The target is a DUF3168 domain-containing protein from a Cellulosimicrobium species.

Target sequence: MNVDDKVLVTRVIEVLADRCGWAWRPAGPAYTEADDVGLYYGPIGTTPNRAVGVTLYAADDGMAEGALSVRRVQLRFRGAPRDPSSPDELASRAFDALAGLSRVAGFAVVTPGPRGAPMGVDGNHRSARADSYQIIIDLPED

Starting nanobody, numbered sequentially along the chain: QVQLVESGGGLVQVGGSLRLSCVVSGSIFRNGLVGWYRQAPGKRREMVADISSNGNAHYAGSVKGRFTISRDNAKKTSYLQMNNVKPEDTGVYYCRLLSYGRYWGQGTQVTVSS

Here is the predicted structure of the unmutated complex.
Amino acid sequence: MNVDDKVLVTRVIEVLADRCGWAWRPAGPAYTEADDVGLYYGPIGTTPNRAVGVTLYAADDGMAEGALSVRRVQLRFRGAPRDPSSPDELASRAFDALAGLSRVAGFAVVTPGPRGAPMGVDGNHRSARADSYQIIIDLPED
Amino acid sequence: QVQLVESGGGLVQVGGSLRLSCVVSGSIFRNGLVGWYRQAPGKRREMVADISSNGNAHYAGSVKGRFTISRDNAKKTSYLQMNNVKPEDTGVYYCRLLSYGRYWGQGTQVTVSS
């Protein structure tokens, strides 16, 4: 099993940046409110209001027949202040970018998992939502 | 429970055409990557073509320009149109679905005769 989990999560972020037009600046400069939507590896920072964090939460390496490896990632969507529908708009964009995606960034296929987990409202009145995706990595057969 | 059933195999003359079909039982087809693989006697199973849920197709170099993969999501069916077939296309053709898991059909024989 030769999947690098940091690389895999980063590739998911890069697909979202490319297909959704969301900002990804891991080496800076820091996001400001001029950024429409900011992508995060893991925990979402304070800025911008609309943000998406990507976290690996499960891995299953090669236990299925052959060399099949599976990764499960959670996308956390934080919306605009005082707009409970804002996370749903972000989640719909991510779904269009990811569901059924194949043969991109080293993924064999991306399938949706459970979507729409409510994650509460923060001190700035920003609602959040979490969606899960399964990433299948089709390792070479010998 | 998921089943993949291939059909359309048989004997075809060199330069001829044949269409294979794969019917998938189960909703997991919708977001899956469906493809066709083949195995000649004494050789490894090799990818021929696959097609994503949104219609993006990929082909092995040996079949590009001659074979066309398609899918009908409403019928949960994939098709492999084989044109201008060559003797090296002879083998057992398997349908594969990659969606929440890996699933194979039982295969259908294609034999190209001169």

The structures and binding effects described here may be plausible, but all are computed and none is measured.

Binder residue S52, in CDR2, lies at the edge of contact with the target's G100 and S102. What happens when S52L puts a leucine there?

Prediction: The mutant is a much poorer predicted binder, with no reliable pose on the target. Leucine may be too bulky for the space beside this target loop.

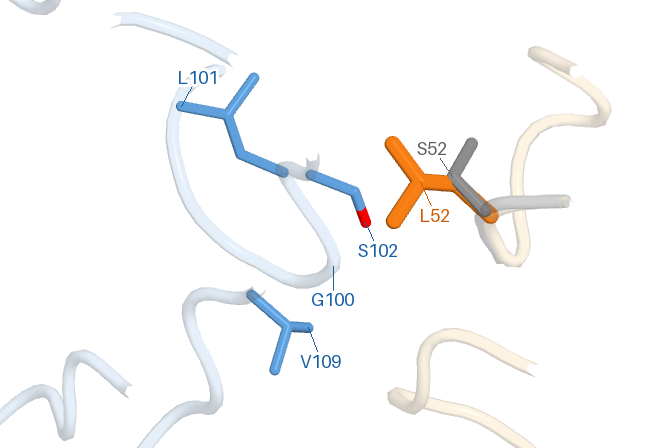
S52L overlaid on the template's pose near target G100, L101, S102 and V109, with the old side chain gray, the new one orange and the target's residues blue. Only one of the repeated predictions is pictured each time, with dashes for its possible hydrogen bonds; the text counts only contacts that most of the models share.

Also in CDR2, D50 packs against the target's R103 and forms a salt bridge with it, while S53 grazes target A99 and G100. How does a mutant with both D50N and S53H fare?

Prediction: It ranks far lower, and no convincing complex forms in the model. The lost charge or the added ring could be responsible, and the pair cannot tell us which.

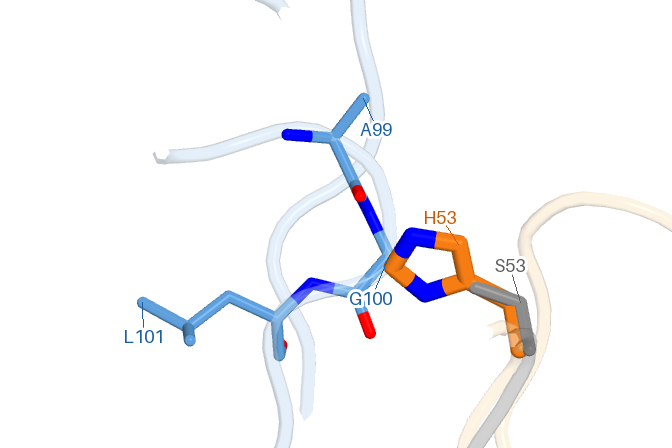
S53H overlaid on the template's pose beside target A99, G100 and L101.

What about S53G, which removes the side chain near target A99 and G100, together with R96S, which removes a CDR3 arginine that forms a salt bridge with target D138?

Prediction: Predicted affinity is much lower, and the binder's placement becomes uncertain. Glycine may loosen CDR2 and serine cannot keep the ion pair, but neither effect is isolated.

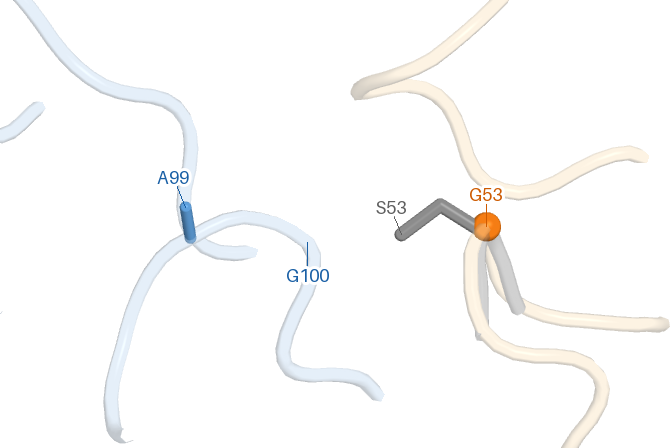
S53G overlaid on the template's pose next to target A99 and G100.

In CDR1, N31 rests against the target's P112. What does the aromatic ring of N31Y do here?

Prediction: The mutant comes out far ahead and becomes the template. Y31 keeps the contact with P112 and also reaches target F95, A99 and G100. A broad ring probably covers this largely nonpolar patch better than a short amide can. Elsewhere, binder Y100 gains a backbone hydrogen bond to target Q134, while binder R102 loses its salt bridge with target D138.

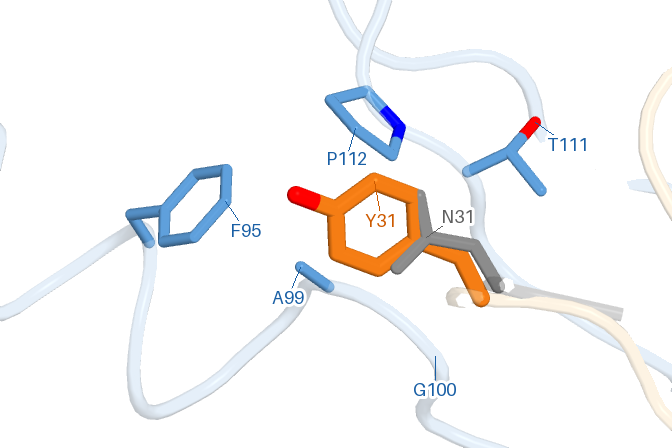
N31Y among target F95, A99, G100, T111 and P112.

H58, in CDR2, lies against the target's R103. How does H58F, which exchanges one ring for another, compare with the template?

Prediction: The mutation is predicted to be strongly deleterious, leaving no trustworthy pose. Phenylalanine can stack on arginine in principle, so the cause is unclear. Its larger, rigid ring may fit this spot poorly.

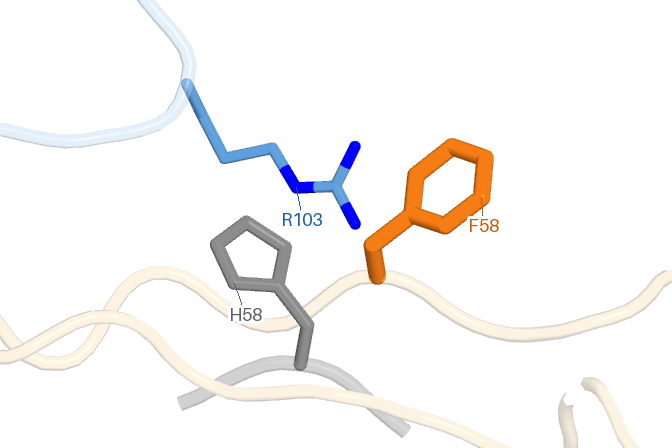
H58F beside target R103.

The binder's S99, in CDR3, skims target V109, T111, Q134 and I136. What follows if S99V makes it branched and nonpolar?

Prediction: This mutant ranks far lower. Valine touches the same residues just as lightly. Binder S53 and L98 gain packing on target G100 and L68, respectively, but Y31 loses target F95 and Y100 loses its packing on target P112. The branch seems to shift the binder at the expense of both tyrosines.

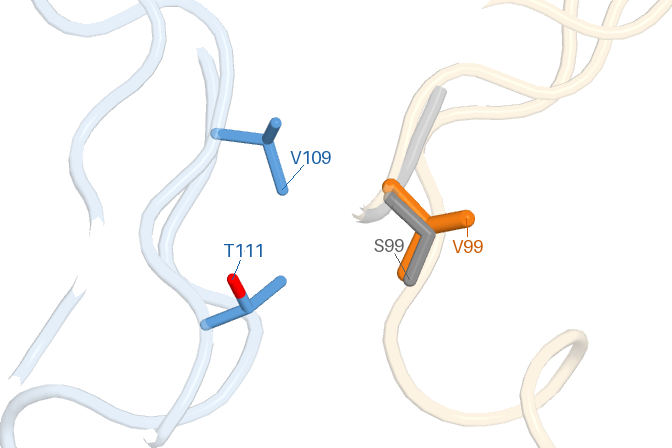
S99V near target V109 and T111.

Next door, binder Y100 packs on target T111 and P112, hydrogen-bonds to the backbone of P112, and has a backbone hydrogen bond with Q134. What is the effect of Y100N?

Prediction: The mutation is predicted to be about neutral, and the template is unchanged. N100 packs on target Q134, and binder S99 gains a backbone hydrogen bond to target T111. These contacts may make up for the ring, which looks replaceable despite all it touches.

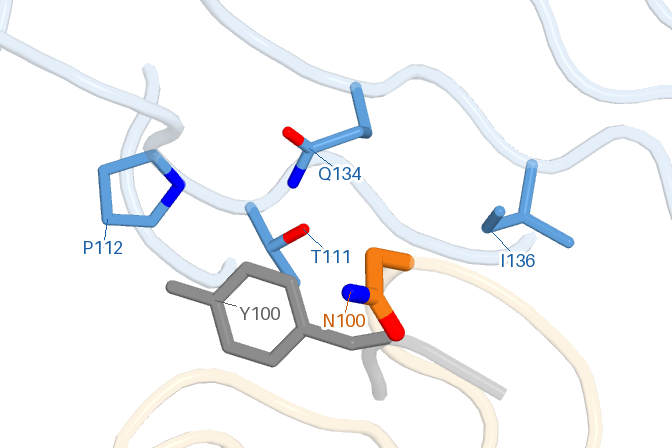
Y100N with target T111, P112, Q134 and I136.

D50E keeps the negative charge that pairs with the target's R103 but lengthens the side chain by one carbon. Does that matter?

Prediction: Predicted affinity is essentially unchanged, so D50 stays. E50 retains both the packing and the salt bridge. However, binder H58 loses its packing on R103, and binder R96 now sits close to that like-charged target residue. The longer acid appears to rearrange the site without a net gain.

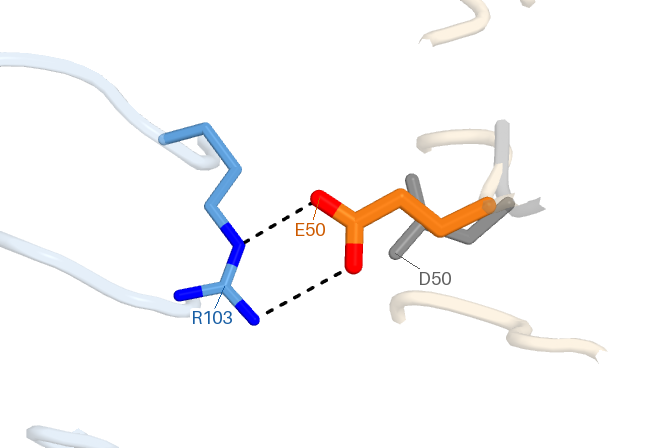
D50E alongside target R103.

Take H58L, at the histidine that packs on target R103, with L98R, at a CDR3 leucine in light contact with target L68, A108, V109 and I136. Where does this double mutant rank?

Prediction: It falls far behind the template. L58 still packs on R103, which also gains packing from binder L33 and a backbone hydrogen bond with binder N56, and R98 forms a salt bridge with target D138. Placing a charge in a hydrophobic patch may cost more than these contacts repay, though the two mutations are not separated here.

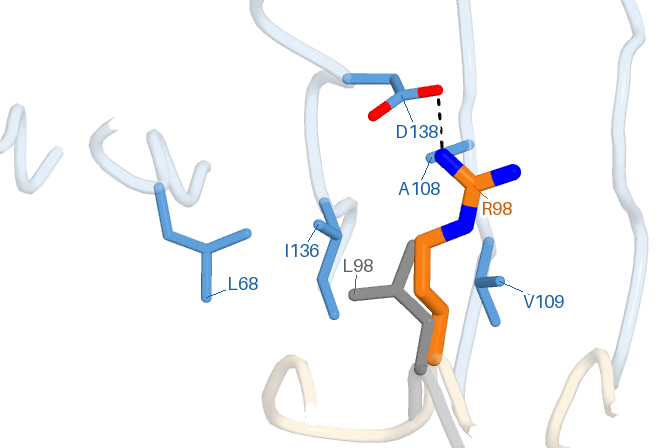
L98R among target L68, A108, V109, I136 and D138.

L33, in CDR1, brushes target S102, A108 and V109, and S52 brushes target G100 and S102. What if L33F and S52N enlarge both?

Prediction: The result is a far poorer predicted binder. Yet F33 packs on target S102, R103 and V109, and N52 hydrogen-bonds to S102. The contacts do not explain the loss, which could come from either mutation.

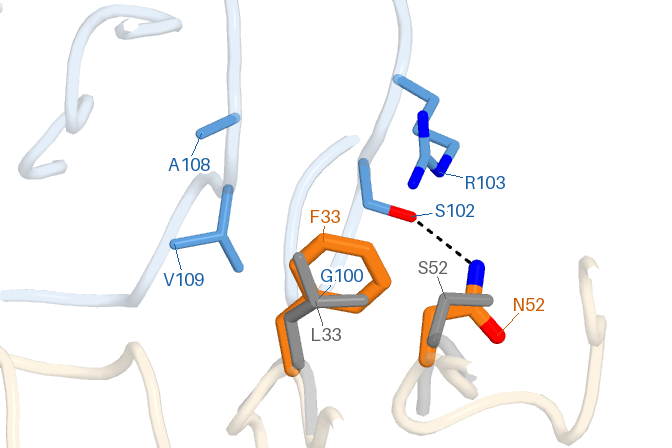
L33F and S52N with target G100, S102, R103, A108 and V109.

D50 and H58 both pack on the target's R103, and D50 supplies the salt bridge. What happens when D50N and H58L are combined?

Prediction: The mutant comes out ahead, and both mutations enter the template. N50 makes only marginal contact with R103, while L58 packs on it and binder L33 now does too. Nonpolar contact along the arginine's long side chain may compensate for the lost ion pair. Neither mutation is tested alone, so the credit belongs to the pair. The result also suggests that S53H and L98R were the liabilities in the earlier double mutants.

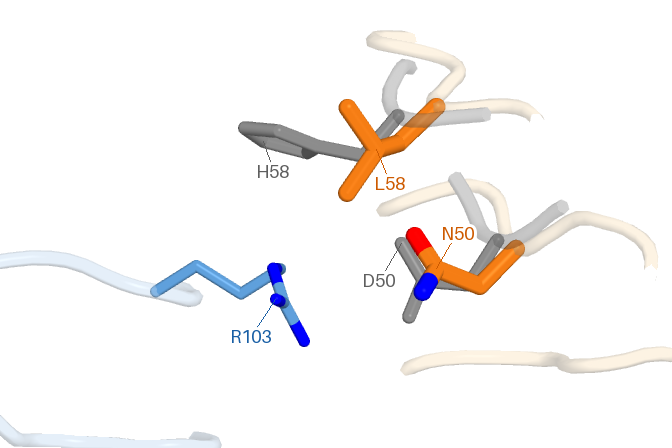
D50N and H58L around target R103.

In this template, S52 makes only a glancing contact with the target's S102. How does S52N do by itself?

Prediction: It is predicted to be strongly deleterious. N52 comes no closer to packing on S102, and binder L33 loses its packing on target R103. Since both a polar and a nonpolar replacement fare badly at position 52, size is the likelier problem.

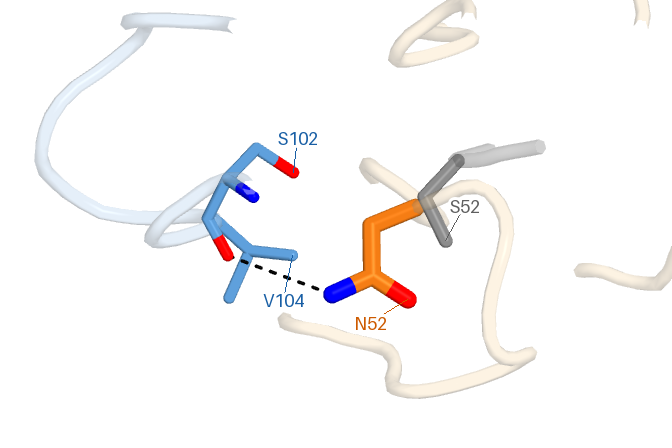
S52N near target S102 and V104.

Binder S99 still sits lightly against target V109, T111, Q134 and I136. What does the acid introduced by S99E do there?

Prediction: Predicted affinity is far lower, and the model finds no dependable binding position. Those neighbors offer no positive charge to pair with glutamate. Taken with the valine result, this suggests that position 99 needs to stay small.

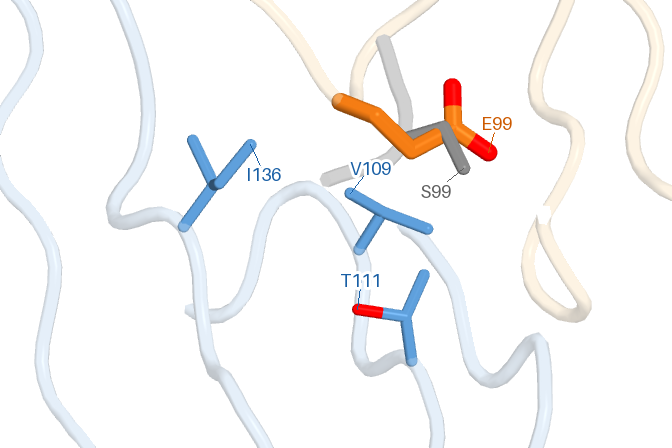
S99E overlaid on the template's pose by target V109, T111 and I136.

L98 now packs on the target's V109 and I136. What should we expect from L98D?

Prediction: The mutant ranks much lower and lacks a credible pose. Aspartate would give up the hydrophobic packing and probably shed water with no partner for its charge. The nearby target D138 might also repel it.

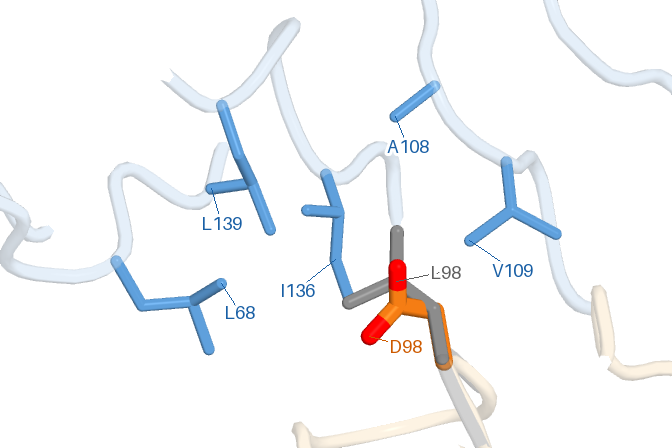
L98D overlaid on the template's pose among target L68, A108, V109, I136 and L139.

Binder Y31 covers target F95, A99 and P112. Binder Y100 packs on target T111 and P112 and has hydrogen bonds to P112 and Q134. What comes of pairing Y31N with Y100F?

Prediction: The mutant lands far behind, with no well-defined complex. Y31N undoes a large earlier gain, whereas position 100 has tolerated asparagine, so losing the ring at 31 is the likelier cause. A cost from removing the hydroxyl of Y100 cannot be excluded.

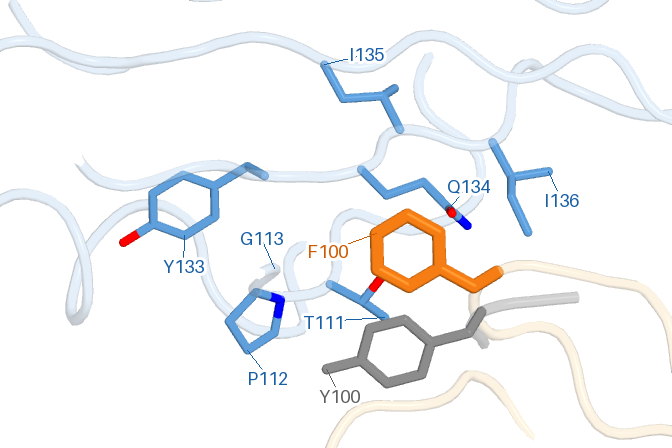
Y100F overlaid on the template's pose near target T111, P112, Q134 and I136.

L33 packs on the target's S102 and R103. L33I keeps its size and hydrophobicity but moves the branch closer to the backbone. Does the prediction change?

Prediction: Affinity is predicted to be much lower, and the pose is no longer reliable. Shape seems to matter here, as isoleucine may be unable to reach the target loop the way leucine does.

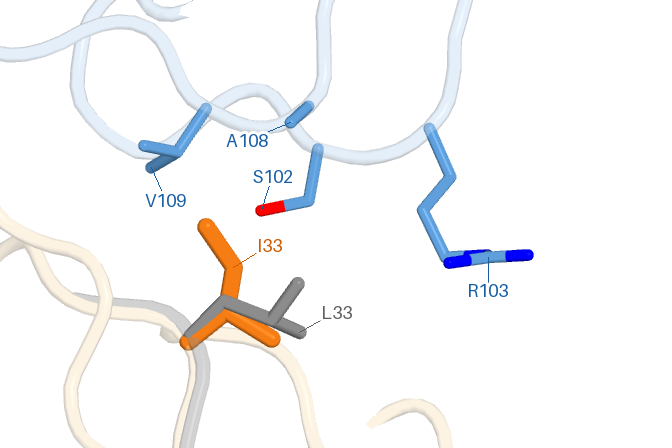
L33I overlaid on the template's pose beside target S102, R103, A108 and V109.

S53 just reaches target G100, and S99 skims target V109, T111, Q134 and I136. How do S53H and S99E behave together?

Prediction: They give a much poorer predicted binder that the model cannot place with confidence. S99E does the same alone, so we learn only that histidine at 53 does not rescue it.

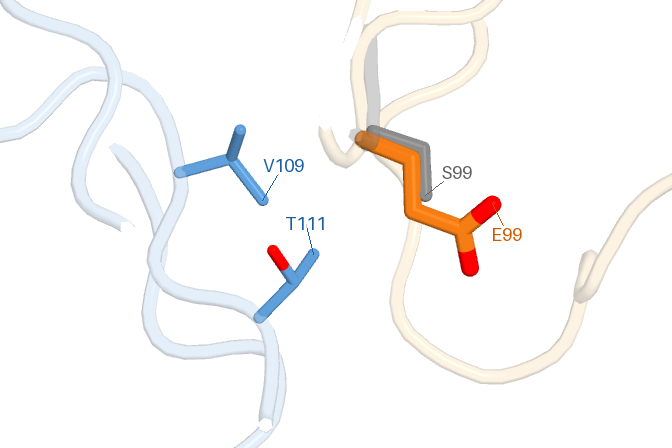
S99E overlaid on the template's pose next to target V109 and T111.

L98F keeps position 98 hydrophobic, swapping the leucine that packs on target V109 and I136 for a ring. How does it rank?

Prediction: It ranks far lower, again without a convincing pose. Hydrophobicity alone is apparently not enough, and a flat, larger side chain may not fit where leucine does.

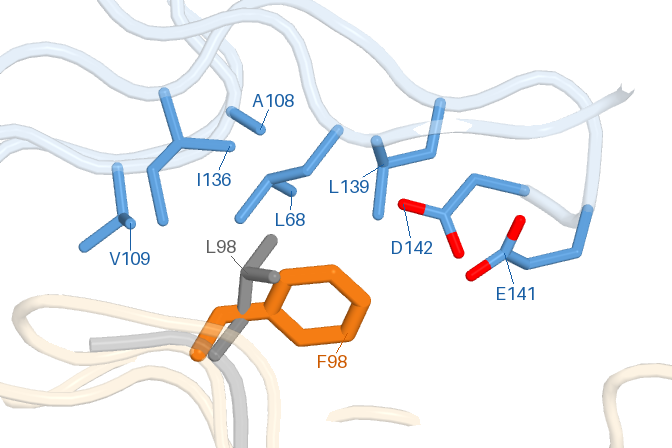
L98F overlaid on the template's pose among target L68, A108, V109, I136 and L139.

The best design overall carries N31Y, D50N and H58L. It is a far better predicted binder than the starting nanobody, and its modelled interface is moderately confident.

Final sequence: QVQLVESGGGLVQVGGSLRLSCVVSGSIFRYGLVGWYRQAPGKRREMVANISSNGNALYAGSVKGRFTISRDNAKKTSYLQMNNVKPEDTGVYYCRLLSYGRYWGQGTQVTVSS

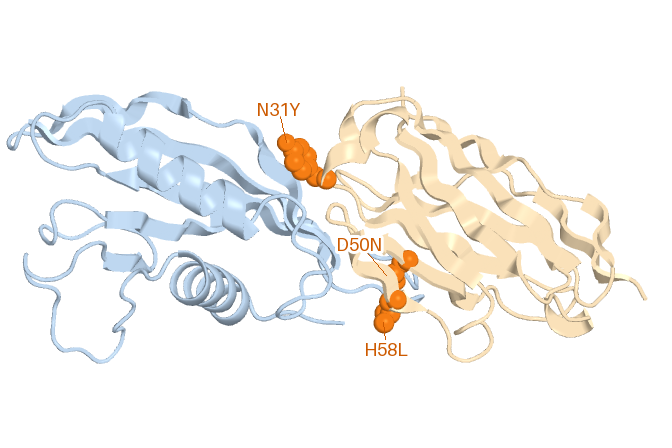
The whole final complex, with the target pale blue, the binder pale orange and the side chains that differ from the start as orange spheres.

So what does this target want from a binder? The predictions favor tyrosine at binder position 31, spread over target F95, A99 and P112, which is the only gain traced to a single mutation. They favor leucine at 98 against target V109 and I136. Around target R103 they favor leucines at 33 and 58 together with asparagine at 50, an arrangement that needs no salt bridge.

Binder Y100 packs on target T111 and P112, although asparagine ranks about as well there. In the final model, binder R96 forms salt bridges with target E141 and D142, framework Y37 packs on E141, and binder R102 packs on target L68 and hydrogen-bonds to the backbone of G66. None of these three positions is tested alone.

The predictions favor keeping the small serines at binder positions 52 and 99, and give no reason to replace the one at 53. They argue against a charge or a ring at 98, isoleucine at 33 and phenylalanine at 58. A new hydrogen bond or salt bridge is not enough to go on, since several mutants gain one and still rank far lower.